User: Which surface of the target, a MerR-family transcriptional regulator, does this 83-residue minibinder cover?

Target: MLIKDLAERAGVSVKAVRYYESRGLLAPARSANGYRDYDAADVLVVREIRALLSLGLTADETVPFVECLRAGNDRADVCPASLDAYRLRIAEIDERITELSRLRGELSGLLADAESYRTEEDA

Starting binder: GAEERVAAASAELDALEAEYEEVKASGDKEAGEKLMSAILTNDGTVERLRRRYASGPYAYLNPNLKEQLSRVDSLIEKHSALQ

The predicted pose of the binder on its target:
Amino acid sequence: MLIKDLAERAGVSVKAVRYYESRGLLAPARSANGYRDYDAADVLVVREIRALLSLGLTADETVPFVECLRAGNDRADVCPASLDAYRLRIAEIDERITELSRLRGELSGLLADAESYRTEEDA
Amino acid sequence: GAEERVAAASAELDALEAEYEEVKASGDKEAGEKLMSAILTNDGTVERLRRRYASGPYAYLNPNLKEQLSRVDSLIEKHSALQ
Repeated sequence: MLIKDLAERAGVSVKAVRYYESRGLLAPARSANGYRDYDAADVLVVREIRALLSLGLTADETVPFVECLRAGNDRADVCPASLDAYRLRIAEIDERITELSRLRGELSGLLADAESYRTEEDA
Repeated sequence: GAEERVAAASAELDALEAEYEEVKASGDKEAGEKLMSAILTNDGTVERLRRRYASGPYAYLNPNLKEQLSRVDSLIEKHSALQ
């Protein structure tokens, strides 16, 4: 299929497909006329990349998942390197949760102090 | 609703365009990689909305979605050139 057909089936723009190819995530065969000839496996790969990016992975971090699918697996997440990528992203999220919890605690304390001061003023 | 979803995607795109200028100025590689991930996520969101609203009562939103796609395409190109 042509790049426009791939983009439509995968739910991304043509520009996004070209970006993925530039990163080595797609390597389509060439037709006799020199056009890129994408297949159904490419649609699956682009859909997987799109889903992983929505979870905050970078394009480079999607490589283990793409390689897992290219190895003939039915799922991108059955390979050890894919599981490692999930763990790294989860750890990054956990770190952010810890930081936000600390900030929320600080604001809660400032609010409590302000409310106590105002209560003394009203007394 | 359909208008809220389109407006949310547009607001995120506005923020991504602003963040691009900050990343360009700073040269922060990690921030640049995360920015590209967010740009491509927005691309997928807008493409799905375009297909969803290609016909029916919300088809009047498609010109806006096509403009958003053009902006996303430009952002992908500009950000890729920073590499």

Expert: The binder's second and third helices cover a patch of helices and loops, mainly from target Glu8 to Tyr20 and from Arg50 to Asp60, with Glu92 at the edge. Every structure and outcome here is a computed prediction, with no experimental check. Each step compares one mutation with the baseline, meaning the best design so far.

User: Would you keep the Asp43Ile variant or drop it?

Expert: Drop it; predicted binding suffers badly. Binder Asp43, on the second helix, rests against target Ser13 and hydrogen-bonds to both its backbone and its side chain. Isoleucine's side chain cannot form those bonds, which may be why the variant has no reliable placement on the target.

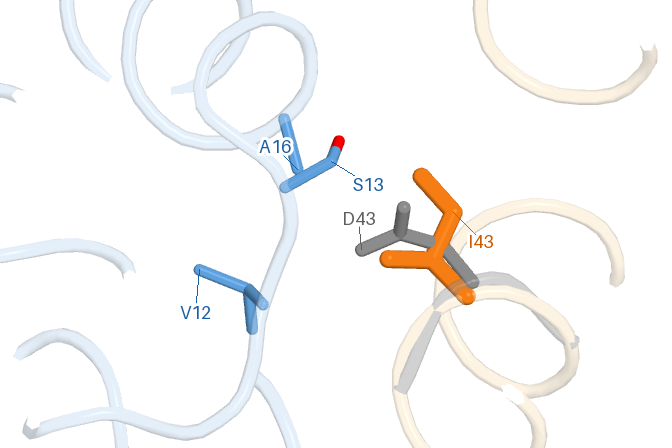
Asp43Ile is laid onto the earlier pose, with the old side chain gray, the new one orange, and target Val12, Ser13 and Ala16 blue. These views use one predicted model apiece and draw its polar contacts as dashes; the description keeps to bonds found in a majority of the models.

User: Will Ile76Gln let the binder engage the target more strongly?

Expert: No, less strongly, by the prediction. Ile76, on the binder's third helix, only grazes target Ser13, Lys15, Ala16 and Tyr19, yet with glutamine the binding arrangement becomes uncertain. Such light contacts explain little, though a nonpolar side chain may help seat the helix. Isoleucine stays.

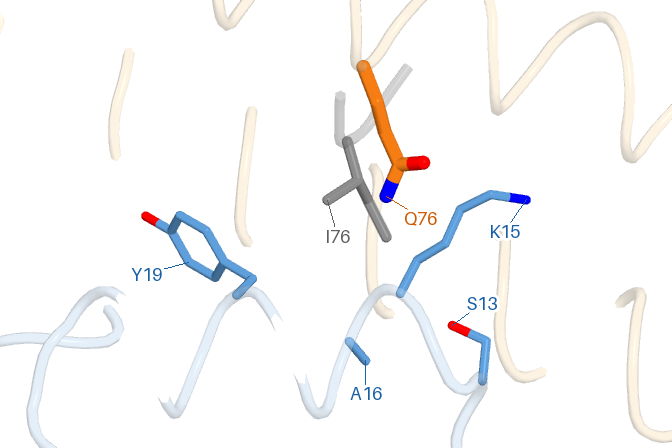
Ile76Gln is shown with target Ser13, Lys15, Ala16 and Tyr19.

User: Tell me plainly whether Glu77Asp helps or harms binding.

Expert: It helps predicted binding greatly, and this variant becomes the baseline. Either acid at this third-helix position forms a salt bridge with target Lys15, but aspartate is one carbon shorter. Elsewhere, binder Lys34 gains a hydrogen bond to the backbone of target Gly56 and a salt bridge with Glu61, while nearing the like-charged Arg89. The shorter link may let the whole binder settle differently.

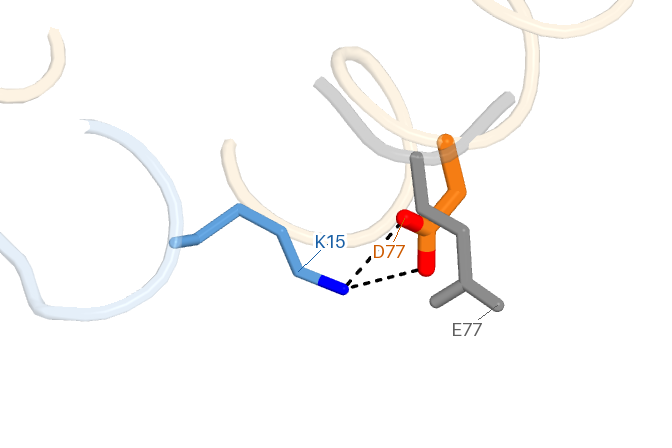
Glu77Asp is shown beside target Lys15.

User: Is Asp77Leu an upgrade?

Expert: No, a large predicted downgrade, so Asp77 stays. Leucine has no charge to pair with target Lys15, and no dependable complex emerges. Since leucine and aspartate are similar in shape, the negative charge is probably what this position needs.

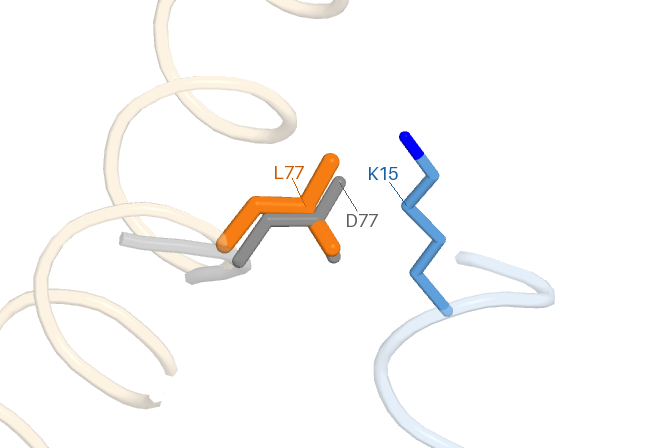
Asp77Leu is shown beside target Lys15.

User: Assume Glu47Val is introduced. Is binding predicted to drop?

Expert: No, it's predicted to rise, and Val47 joins the baseline. On the binder's second helix, Glu47 lies against target Val12 and Ser13, while valine also touches Gly11. Binder Leu40 picks up contact with target Tyr20, although binder Lys34 loses its contacts with target Gly56, Thr58 and Glu61. A compact nonpolar side chain seems to fit the Ser13 loop better than a long acid does.

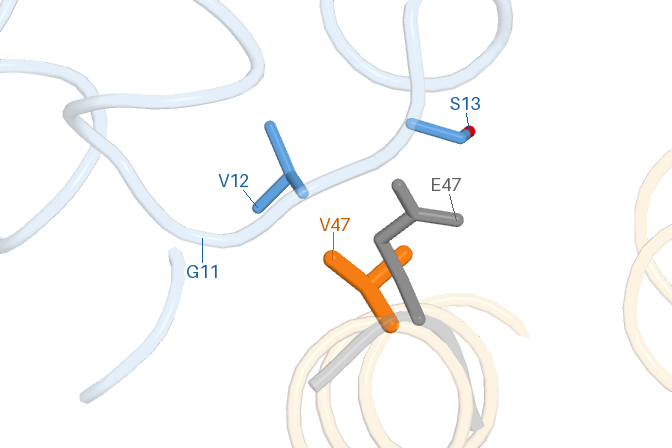
Glu47Val is shown with target Gly11, Val12 and Ser13.

User: Hypothetically, would Leu40Met make this binder worse at binding or better?

Expert: Far worse, as modelled, so leucine stays. Binder Leu40, on the second helix, nestles among target Ala16, Tyr19, Tyr20 and Leu53. Methionine keeps the others but loses Tyr20. It is hydrophobic too, so the likely trouble is shape: a flexible, unbranched chain may fill this pocket less snugly.

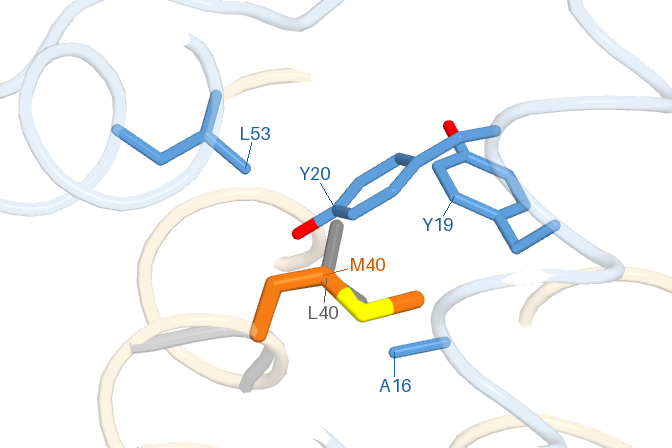
Leu40Met is shown among target Ala16, Tyr19, Tyr20 and Leu53.

User: Would you keep Leu69Gln or drop it?

Expert: Keep it; predicted binding improves, and the baseline now carries Gln69. Both leucine and glutamine at this third-helix position merely brush target Ser13, so the contacts don't explain the gain. A polar side chain may simply be more comfortable beside that serine.

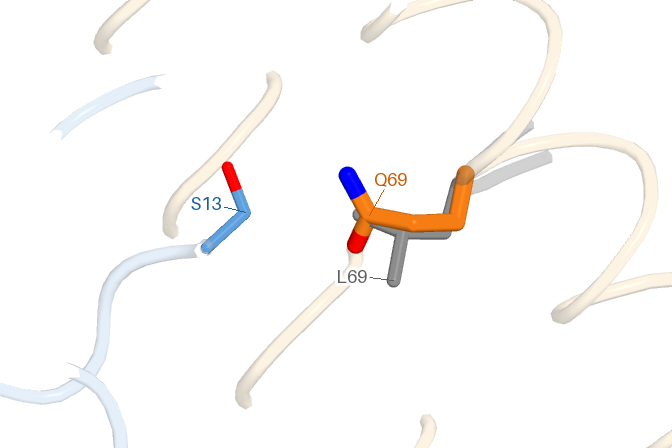
Leu69Gln is shown near target Ser13.

User: Will Thr41Arg let the binder engage the target more strongly?

Expert: No, it's expected to bind less strongly, and Thr41 remains. This second-helix threonine hydrogen-bonds to the backbone of target Leu53 and leans on Ser54. Arginine preserves both and adds packing against Leu53, but binder Glu33 leaves target Thr58, and binder Glu30 and Lys34 move away from like charges on the target. The bulkier residue may nudge that stretch of helix outward.

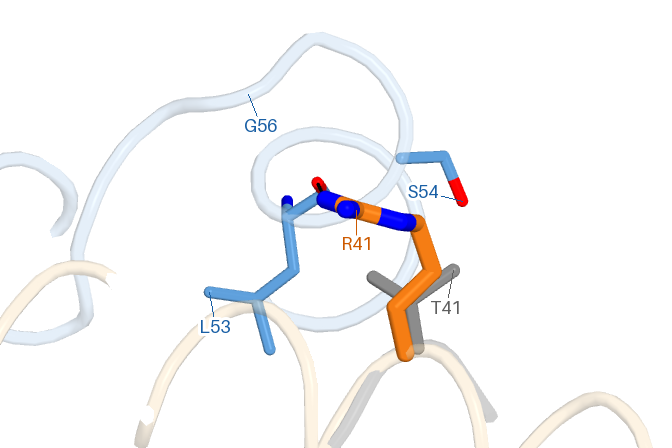
Thr41Arg is shown with target Leu53, Ser54 and Gly56.

User: Tell me plainly whether Leu40Glu helps or harms.

Expert: It harms predicted binding severely and is set aside. Leucine sits among target Ala16, Tyr19, Tyr20 and Leu53, whereas the glutamate variant cannot be placed with confidence. Burying a charge in that largely nonpolar pocket would probably strip away its water without offering a compensating partner.

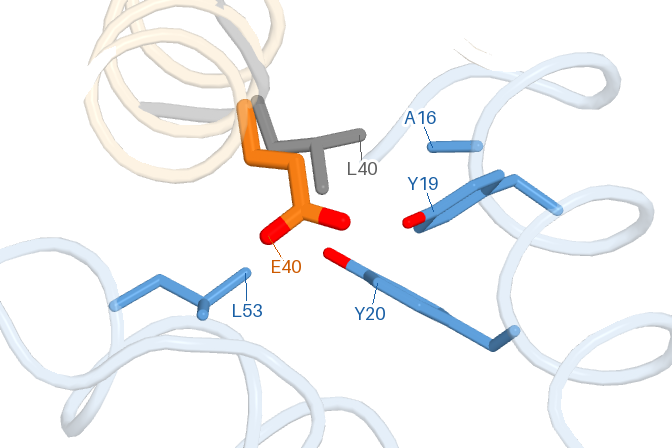
Leu40Glu is laid onto the earlier pose among target Ala16, Tyr19, Tyr20 and Leu53.

User: Is Leu40Phe an upgrade?

Expert: No, a steep computed downgrade, so the baseline holds. Phenylalanine still touches target Ala16 and Tyr19 but loses Tyr20 and Leu53. Binder Ser80 and Gln83 also come off target Tyr19, and binder Glu33 off target Thr58. The ring appears too bulky to sit where leucine does, disturbing the surrounding interface.

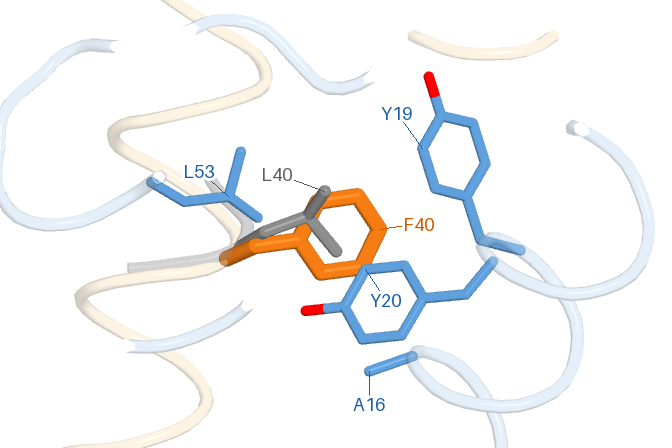
Leu40Phe is shown with target Ala16, Tyr19, Tyr20 and Leu53.

User: Assume Asp43Phe is introduced. Is binding predicted to drop?

Expert: Yes, it's predicted to drop sharply, and Asp43 stays. The aromatic ring cannot replace aspartate's hydrogen bonds to target Ser13, and the variant has no convincing bound position. Together with the isoleucine step, this suggests that the loop needs a polar partner here, for which hydrophobic bulk is no substitute.

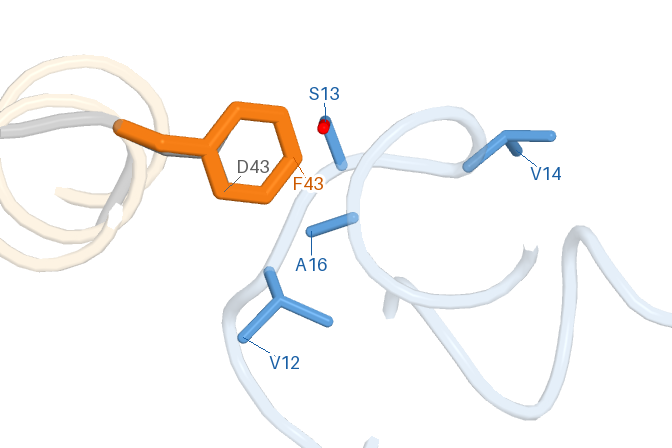
Asp43Phe is laid onto the earlier pose beside target Val12, Ser13, Val14 and Ala16.

User: Hypothetically, would Asp73Val make binding worse or better?

Expert: Neither, in the prediction, so the baseline keeps Asp73. Aspartate and valine at this third-helix position both rest against target Lys15. Unlike binder Asp77, Asp73 has no salt bridge to that lysine in the baseline, which may be why its charge is dispensable.

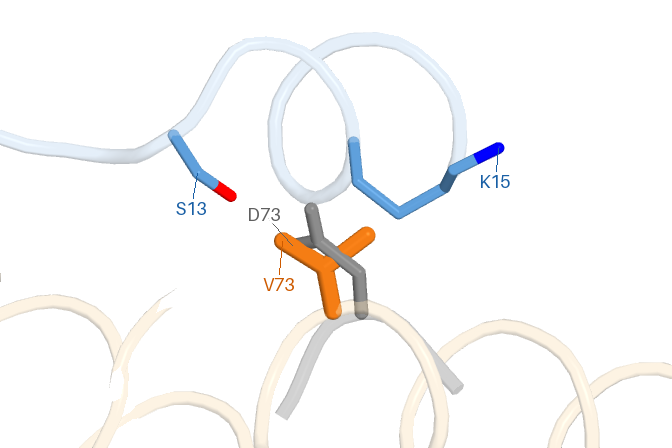
Asp73Val is shown with target Ser13 and Lys15.

User: Would you keep Arg48Val or drop it?

Expert: Drop it; modelled binding suffers. Binder Arg48, on the second helix, sits close to target Arg50, while valine hardly reaches it. Removing a positive charge from beside another might seem helpful, so these contacts don't account for the loss.

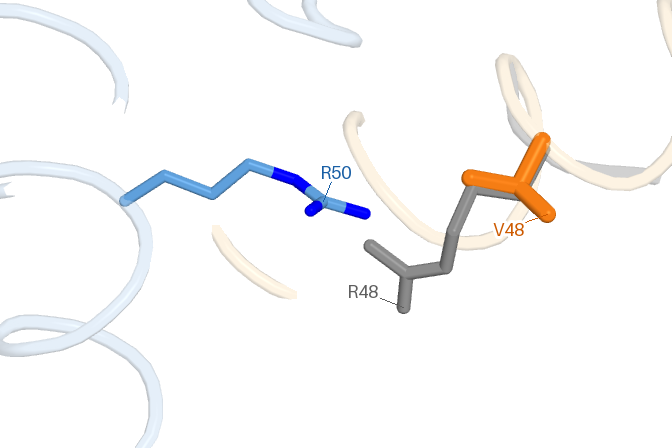
Arg48Val is shown near target Arg50.

User: Will Met36Val let the binder engage the target more strongly?

Expert: No, far less strongly, as computed, and Met36 stays. Both residues at this second-helix position touch target Tyr19. With valine, however, binder Ser80 and Gln83 lose their contacts with that tyrosine, and a new salt bridge from binder Glu33 to target Arg23 doesn't compensate. Methionine's long nonpolar chain may support the packing around Tyr19 in a way that short, branched valine cannot.

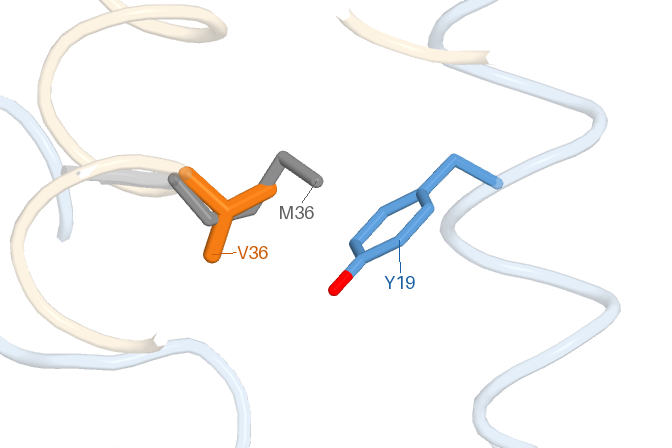
Met36Val is shown beside target Tyr19.

User: Tell me plainly whether Arg51Ala helps or harms.

Expert: Neither, really; predicted binding is about level, and Arg51 remains. This second-helix arginine hydrogen-bonds to the backbone of target Glu8, while alanine makes no lasting contact. That bond seems to be worth little, perhaps because holding a long, flexible side chain in place offsets the benefit.

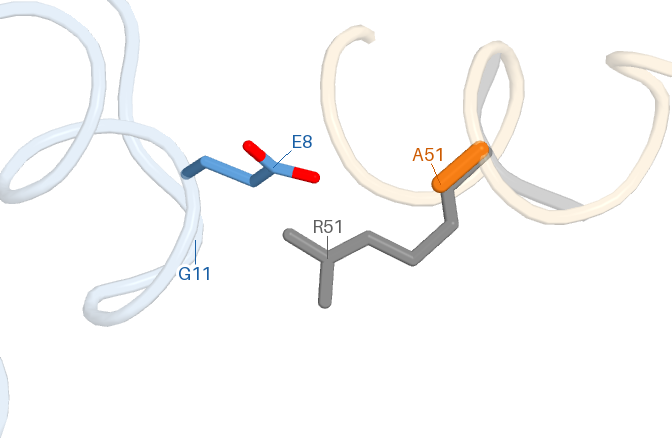
Arg51Ala is shown with target Glu8 and Gly11.

User: Is Arg48Pro an upgrade?

Expert: No, more of a predicted sidegrade, and it isn't carried forward. Proline removes the like-charge pairing with target Arg50 and only skims that residue and Gly11. Meanwhile, the backbone of binder Gly44 gains a hydrogen bond to target Arg50. Proline cannot donate the usual helical hydrogen bond, so it may free the Gly44 carbonyl for this role, offsetting whatever is lost when arginine goes. Valine brings no such bond.

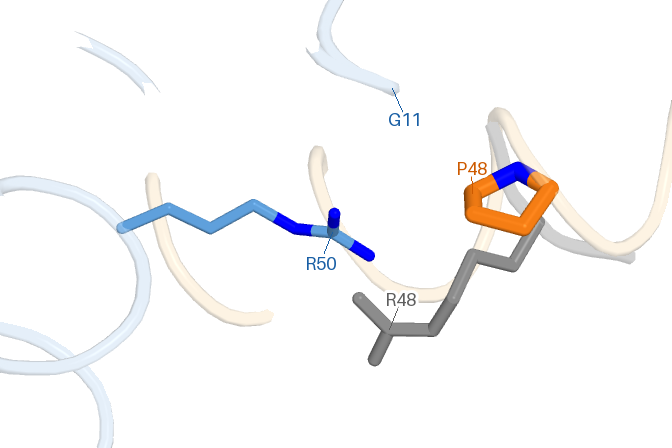
Arg48Pro is shown with target Gly11 and Arg50.

User: Assume Met36Ser is introduced. Is binding predicted to drop?

Expert: Yes, it's predicted to drop a long way, so methionine stays. Serine trades packing against target Tyr19 for a hydrogen bond to it, and binder Lys34 moves away from target Arg89. Both changes might sound acceptable, but serine, like valine, is short. The two results suggest that Tyr19 needs a partner with more nonpolar reach.

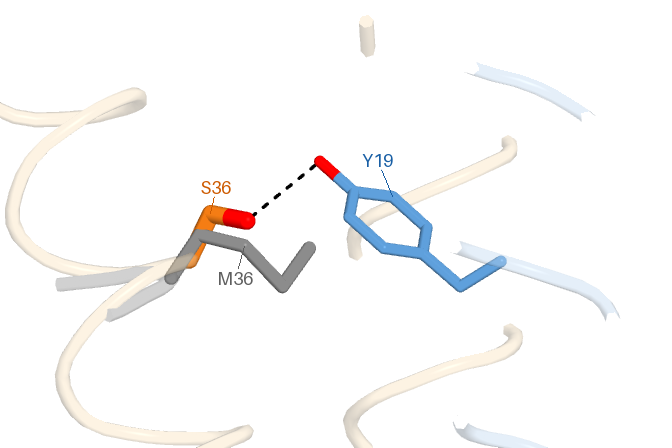
Met36Ser is shown beside target Tyr19.

User: Hypothetically, would Gln69Trp make binding worse or better?

Expert: Much worse, by the prediction, so Gln69 stays. Glutamine lightly touches target Ser13, whereas tryptophan finds no consistent contact. Binder Asp43 stops packing against Ser13 and binder Ser80 leaves target Tyr19, although binder Asp73 gains a salt bridge with target Lys15. The large ring probably acts indirectly, by displacing its neighbours.

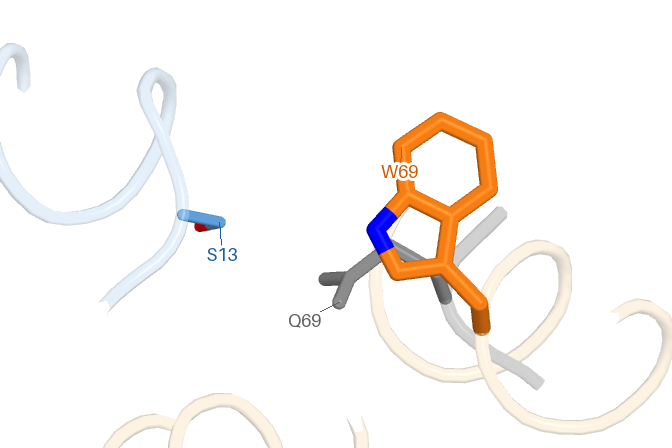
Gln69Trp is shown near target Ser13.

User: Which design comes out best overall?

Expert: The one carrying Glu47Val, Leu69Gln and Glu77Asp. It is predicted to bind far better than the start, and its interface is modelled with confidence.

Final binder: GAEERVAAASAELDALEAEYEEVKASGDKEAGEKLMSAILTNDGTVVRLRRRYASGPYAYLNPNLKEQQSRVDSLIDKHSALQ

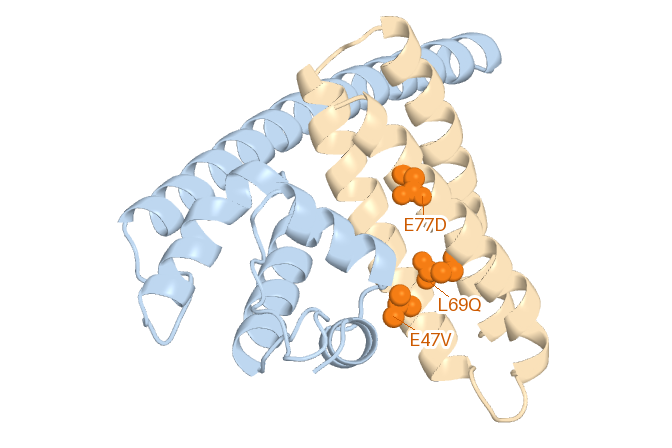
The whole final complex is shown with the target pale blue, the binder pale orange, and the side chains changed by Glu47Val, Leu69Gln and Glu77Asp as orange spheres.

User: What does this target want from a binder?

Expert: The predictions favor a closely fitted hydrophobic centre flanked by polar anchors. At the centre, binder Leu40 fills the pocket formed by target Ala16, Tyr19, Tyr20 and Leu53, and binder Met36 lays a long nonpolar chain against Tyr19. The anchors are binder Asp43, hydrogen-bonded to target Ser13, and an acid at binder position 77 paired with target Lys15, where aspartate is much preferred to glutamate.

Around these, the favored binder residues are compact Val47 against the Ser13 loop, polar Gln69, nonpolar Ile76, and Thr41 rather than a bulky arginine. Position 73 tolerates valine and position 51 alanine, while position 48 accepts proline but fares worse with valine.

The predictions argue against changing the shape or charge of Leu40, shortening Met36, making either anchor hydrophobic, or putting a large ring at position 69. They also caution against judging a mutation by one new hydrogen bond or salt bridge, since several variants gain one while losing packing around target Tyr19, and their predicted binding is far worse.